# Substitutions in a minibinder against a DUF995 protein

The target was a DUF995 domain-containing protein from Pseudaestuariivita atlantica. Its binding site comprised tryptophan-rich strands and loops bearing glycines and charged residues.

Target sequence: MVLGAATAFADPKPKNAKITDSQTVANFYAGTSRIWTGCKGGVYFGGGFEATAYCNKQGPAVAVGKWSVKKGVICSNLTWFWKEGSGVGSKPGDRPNCIAHVTDAEGNIWRRWNDDTDWWRLQPIKDDTKAKKGNAFKGKISRMRRKLNV

Starting sequence of the 93-residue helical binder: NEDELDDKLEKFIEKAEKFLKRLEKLNNGELGPGDTPMSREEAERELQQLQKQFQQVKKDRRKNGDDDDDFFAFYFEQVFLSRIQRLINRLKQ

Structure prediction before any mutation:
Amino acid sequence: MVLGAATAFADPKPKNAKITDSQTVANFYAGTSRIWTGCKGGVYFGGGFEATAYCNKQGPAVAVGKWSVKKGVICSNLTWFWKEGSGVGSKPGDRPNCIAHVTDAEGNIWRRWNDDTDWWRLQPIKDDTKAKKGNAFKGKISRMRRKLNV
Amino acid sequence: NEDELDDKLEKFIEKAEKFLKRLEKLNNGELGPGDTPMSREEAERELQQLQKQFQQVKKDRRKNGDDDDDFFAFYFEQVFLSRIQRLINRLKQ
């Protein structure tokens, strides 16, 4: 039993887990925003497989791109834009940002980011303070895109 | 302690933002009272230190079970560092 009662460590891959069905993964993310504390922003998985993102802590930036799900893996590939002097800086993603999902024998879903070895048990959106239904950053994204003409 | 880790992450992000803003000032020639010049070599060293600090921040936060931090890590490593490096490359010696 670790001190603090909260799970302080990630877990190894669940034994006998199977790849989570891609429609189940898509349903969990579609129409939701995932908030990241260090940005005062996050990513939105929109309709039509559109992905948008906003980050404001390292200088404001906005992103647009696409997301997809295949074999239990959701990936997004975003191009970021920011104001740079009198012009616009941009950076396309060199690789997609991906989350793999497996379902254990008890039906619990676990996820792993990119090439990490640690797996995290999936929480319902209502219990996840870093997840919201809808586009939590819609206004900020729209304003920034207009400002940058992207 | 999640609150302590969030405070450390916030302070790291503020340091990174200040560095980016300082590089922008240097590139625009907008130095004023309290500003110091910075050579390209000094900026490269600061960037290396920032990268080291980020790796420790990332390591500490993973040990405490916060998997959503991987989105920031991806943004920092793919986007923020590129923004900084572009500004450093534009510095006059």

All structures and binding effects described here, however plausible, were computed rather than measured. Each variant was made from, and compared with, the best design so far, termed the parent.

## 1. Ile13 to Val, Asp67 to Pro, Asp70 to Ser

These substitutions shortened a side chain in helix 1 and removed two negative charges from helix 3 of the starting binder, which had no reliable placement on the target. Scoring placed the variant about level with the parent in predicted binding. Its placement also remained uncertain, and the parent was kept.

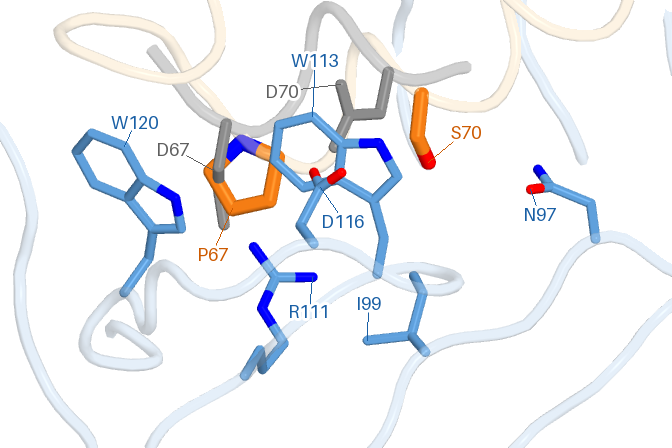
Asp67 to Pro and Asp70 to Ser, old side chains gray and new ones orange, with target residues including Arg111, Trp113 and Trp120 in blue. Each close-up shows one of several predicted models, with close polar atoms joined by dashes; some don't hold up in repeat predictions, and the text doesn't count them.

## 2. Arg86 to Tyr

Arg86 in helix 3, whose contacts were still undefined, became an aromatic residue. Carrying tyrosine, the binder was predicted to be weaker than the parent, which was retained. No dependable contacts emerged to explain the decline.

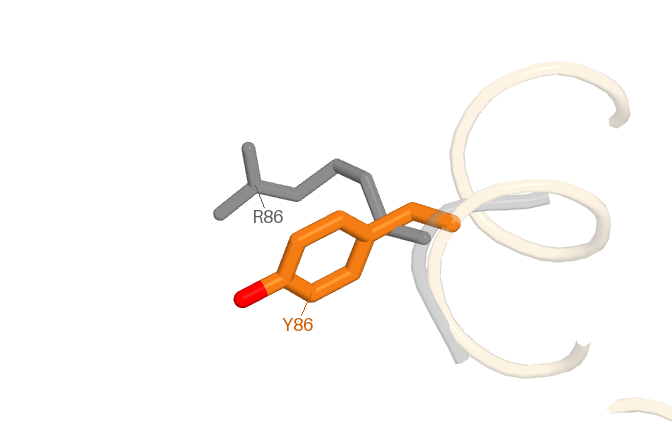
Arg86 to Tyr, with the old binder laid onto the new pose and no target residue near enough to draw.

## 3. Phe74 to Gln

A polar amide replaced the ring of Phe74, another helix 3 residue without assignable partners. The computed outcome was looser binding, and the substitution was dropped. Neither design docked convincingly, leaving the cause unknown.

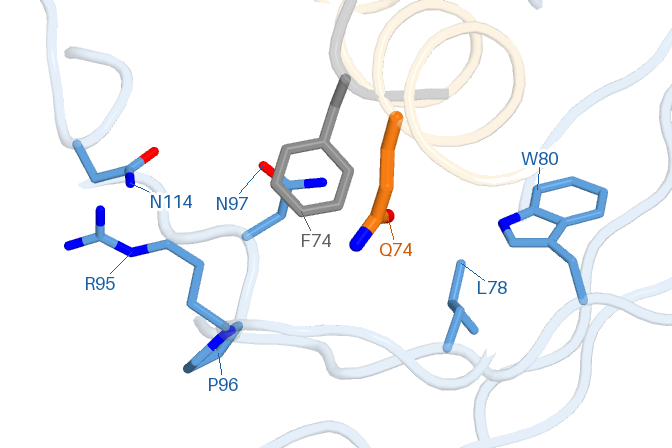
Phe74 to Gln, with target Trp80, Arg95, Pro96 and Asn97.

## 4. Phe71 to Gly

This substitution removed the side chain of Phe71 in helix 3, for which no contacts could be established. Scoring put predicted binding far above that of the parent. The binder now adopted a defined pose, with Gly71 just grazing target Trp36. The bulky ring had probably prevented the helix from settling against the target. This variant became the parent.

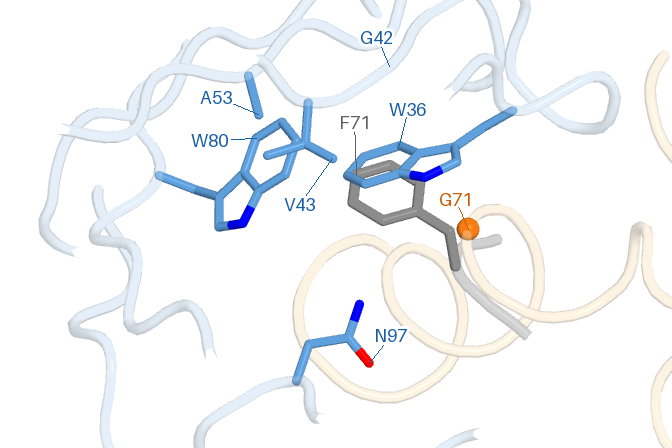
Phe71 to Gly, with target Trp36, Trp80 and Asn97.

## 5. Phe72 to Met

Phe72 in helix 3, which rested on target Gly38 and Gln58, became methionine. With this substitution, the binder was expected to be far weaker than the parent, which was kept. Met72 touched target Gly38 and Cys39, while binder Ile13 lost target Gly38 and binder Glu77 gained a salt bridge to target Arg95. A flat ring may cover this loop backbone better than a flexible chain.

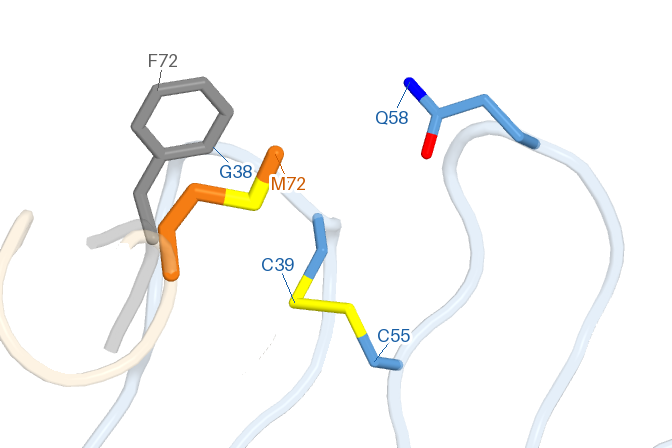
Phe72 to Met, with target Gly38, Cys39, Cys55 and Gln58.

## 6. Tyr75 to Met

Methionine replaced Tyr75 in helix 3, which lay against target Cys55, Ala61 and Trp80 and hydrogen-bonded to the Gly59 backbone. The prediction was much looser binding, so the parent stood. The defined pose disappeared, suggesting that hydrophobicity alone could not replace the ring and its hydroxyl.

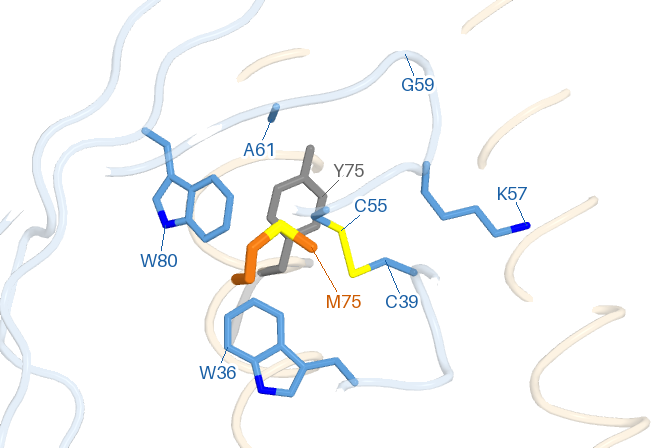
Tyr75 to Met, with target Cys55, Gly59, Ala61 and Trp80.

## 7. Gly65 to Trp, Tyr75 to Trp, Arg83 to Gln

In the parent, loop residue Gly65 brushed target Trp120, and Tyr75 sat against target Cys55, Ala61 and Trp80. Arg83 in helix 3 hydrogen-bonded to the target backbone at Gln58 and Gly59 and leaned on Trp82. Scoring ranked the variant far below the parent in predicted binding, and it was discarded. It could not be placed reliably. Added bulk or lost hydrogen bonds could have been responsible, but the effects were not separable.

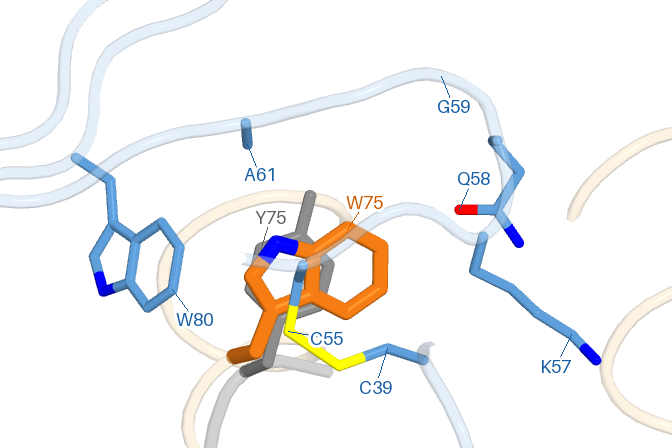
Tyr75 to Trp, with target Cys55, Gly59, Ala61 and Trp80.

## 8. Tyr75 to Gln

Tyr75, which linked the target's Trp80 patch to its Gly59 backbone, became glutamine. Carrying this amide, the binder was predicted to be far weaker than the parent, which was retained. No trustworthy pose remained. Together with the methionine result, this suggested that the site favored tyrosine's combination of aromatic surface and a well-placed hydrogen bond.

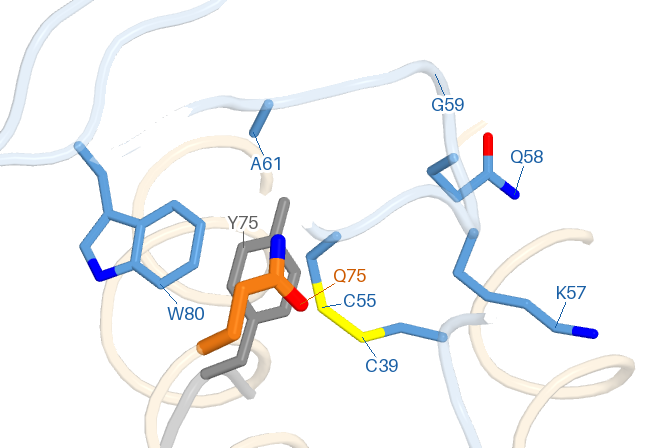
Tyr75 to Gln, with target Cys55, Lys57, Gly59 and Trp80.

## 9. Glu17 to Gly, Arg83 to Lys, Leu87 to Tyr

Glu17 in helix 1 had contacted target Lys57 and Gln58. In helix 3, Arg83 had held the backbone of that target loop, while Leu87 had no persistent partner. Modelled binding was looser, and the parent was kept. Gly17 and Tyr87 only skimmed target Gln58 and Glu84, respectively. Lys83 retained target Trp82 but lost the backbone hydrogen bonds. A weaker grip on the loop was a plausible cause, although no substitution was isolated.

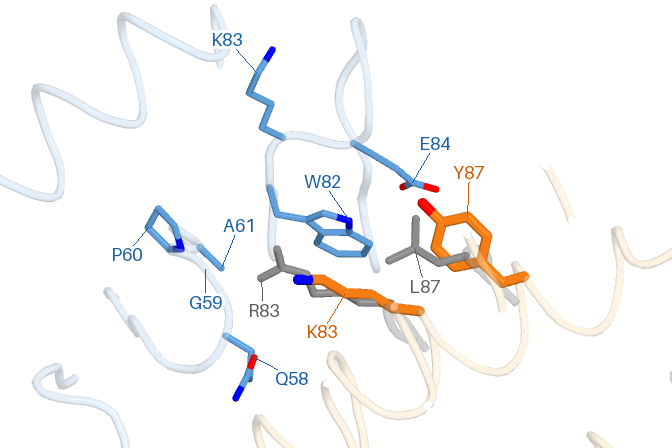
Arg83 to Lys and Leu87 to Tyr, with target Gln58, Gly59, Trp82 and Glu84.

## 10. Glu77 to Tyr

Tyrosine replaced Glu77 in helix 3, which made marginal contact with target Arg95. Scoring left predicted binding far below that of the parent, which stayed in place. The variant had no reliable pose. Negative charge near that arginine may have mattered, but so slight a contact did not explain the size of the drop.

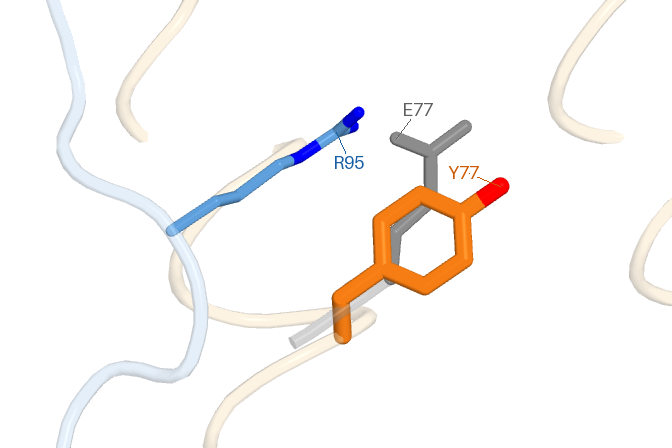
Glu77 to Tyr, with target Arg95.

## 11. Ile13 to Val, Leu20 to Pro, Phe80 to Tyr

In helix 1, Ile13 had touched target Gly38 and Lys57, and Leu20 had grazed target Gln58 and Gly59. Phe80 in helix 3 had rested on target Gln58. With these substitutions, the binder was expected to be far weaker, and none was kept. Val13 retained only target Lys57, Pro20 had no stable contact, and Tyr80 still met target Gln58. Binder Arg83 lost target Gly59, and binder Arg90 lost its salt bridge to target Glu84. Proline may have distorted helix 1, though it was not tested alone.

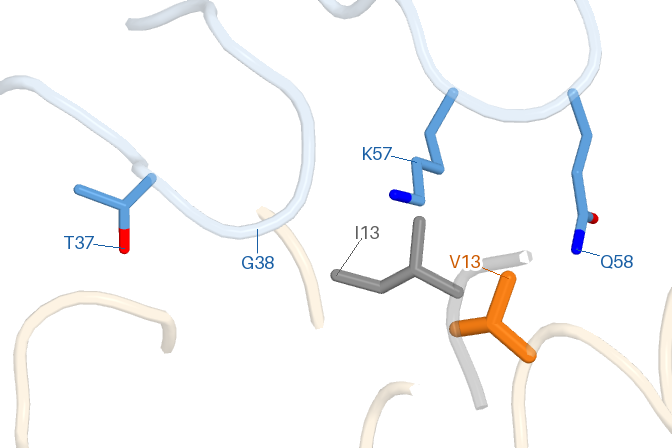
Ile13 to Val, with target Thr37, Gly38, Lys57 and Gln58.

## 12. Phe80 to Leu

Leucine replaced the Phe80 ring that lay against target Gln58. The computed outcome was much looser binding, so the parent was retained. The pose became uncertain, suggesting that a smaller, branched side chain supported this loop less well than a broad ring.

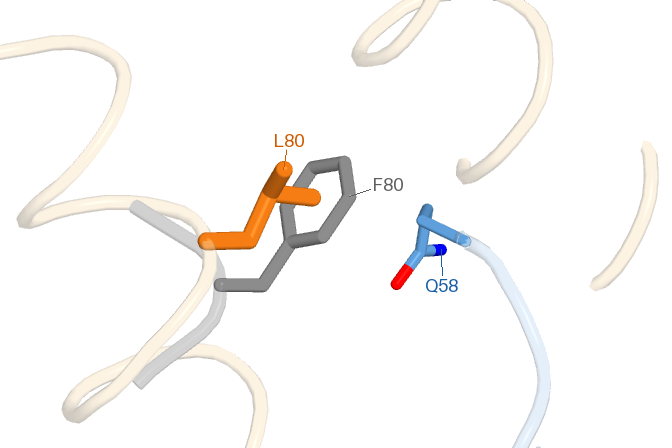
Phe80 to Leu, with target Gln58.

## 13. Asp70 to Glu

Asp70 in helix 3, which contacted target Trp113, was lengthened by one methylene group. Scoring placed the variant above the parent in predicted binding. Glu70 kept that contact, despite lying near the like charges of target Asp115 and Asp116. Binder Asp66 and Asp67 gained salt bridges to target Lys130 and Arg111, respectively, although binder Gln78 lost a hydrogen bond to target Lys91. The benefit may therefore have come through neighboring residues. This variant became the parent.

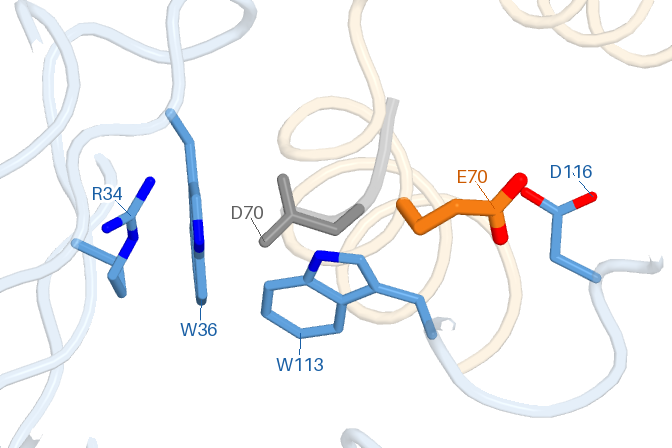
Asp70 to Glu, with target Arg34, Trp36, Trp113 and Asp116.

## 14. Asp67 to His, Asp69 to Gln, Phe74 to Arg

All three positions lay in helix 3. Asp67 had formed a salt bridge with target Arg111 and contacted Trp113 and Trp120, whereas Asp69 had no lasting partner. Phe74 had covered target Arg95, Pro96 and Asn97. Carrying these substitutions, the binder was predicted to be stronger, and it became the parent.

The pose shifted. His67 nestled among target Ile99, Arg111, Arg112, Trp113 and Trp120, hydrogen-bonding to the Trp113 backbone. Gln69 met target Trp36 and bonded to the backbone of Ile35 and Thr37. Arg74 bonded to the backbone of target Arg95 despite their like charges. The added packing and backbone bonds probably outweighed the salt bridges lost, but no single substitution could be credited.

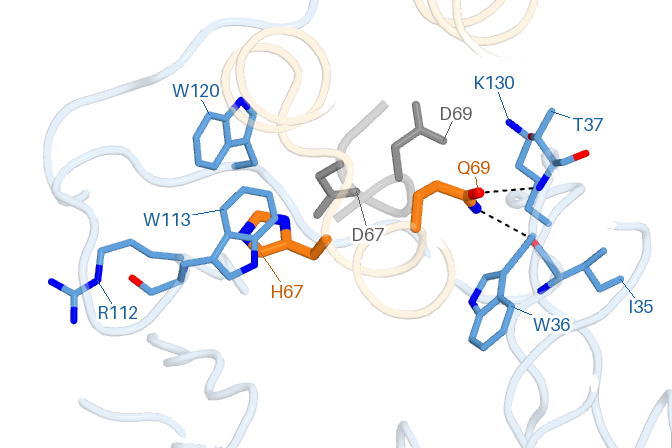
Asp67 to His and Asp69 to Gln, with target Ile35, Trp36, Thr37, Trp113 and Trp120.

## 15. Gln78 to Met, Phe80 to Leu, Ile84 to Leu

In helix 3, Gln78 had contacted target Trp80 and Lys91, hydrogen-bonding to the latter's backbone. Phe80 had touched target Gln58, and Ile84 had no consistent partner. The prediction was looser binding, and the parent was kept. Met78 added contact with target Gly93 but lost the hydrogen bond, Leu80 still reached target Gln58, and Leu84 remained unengaged. Binder Glu17 lost its salt bridge to target Lys57, and binder Tyr75 lost its hold on the same residue. Phe80 to Leu, unfavorable alone in an earlier parent, may have contributed.

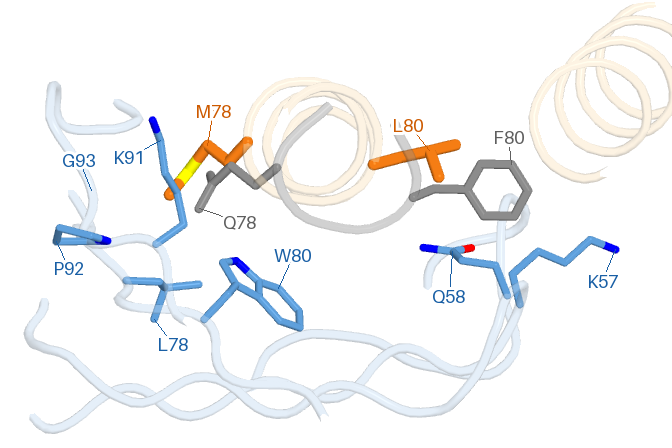
Gln78 to Met and Phe80 to Leu, with target Lys57, Gln58, Trp80 and Lys91.

## The resulting design and the target's preferences

Variant 14 was the best design, with predicted binding far above that of the start. It carried Asp67 to His, Asp69 to Gln, Asp70 to Glu, Phe71 to Gly and Phe74 to Arg.

Final sequence: NEDELDDKLEKFIEKAEKFLKRLEKLNNGELGPGDTPMSREEAERELQQLQKQFQQVKKDRRKNGDHDQEGFARYFEQVFLSRIQRLINRLKQ

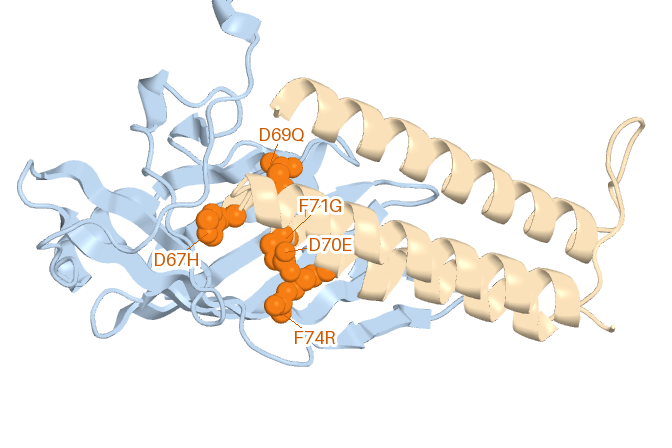
The whole final complex, with the target pale blue, the binder pale orange and side chains that differ from the start as orange spheres.

The predictions favored an interface carried by binder helix 3, with glycine at position 71 leaving room near target Trp36. Around it, they favored aromatic Phe72, Tyr75 and Phe80 against the target's Gly38 and Gln58 loops and its Trp80 patch. The preferred design also reached the target backbone through polar side chains at His67, Gln69, Arg74, Gln78 and Arg83, although support for these came only from combined substitutions. Glutamate was preferred at binder positions 70 and 77, and helix 1 added contacts to target Lys57 through Ile13 and Glu17.

The predictions argued against a bulky ring at binder position 71, removing the rings at 72 or 80, replacing Tyr75, and placing tyrosine at 77. Less certainly, they also disfavored shortening Arg83 or introducing proline into helix 1.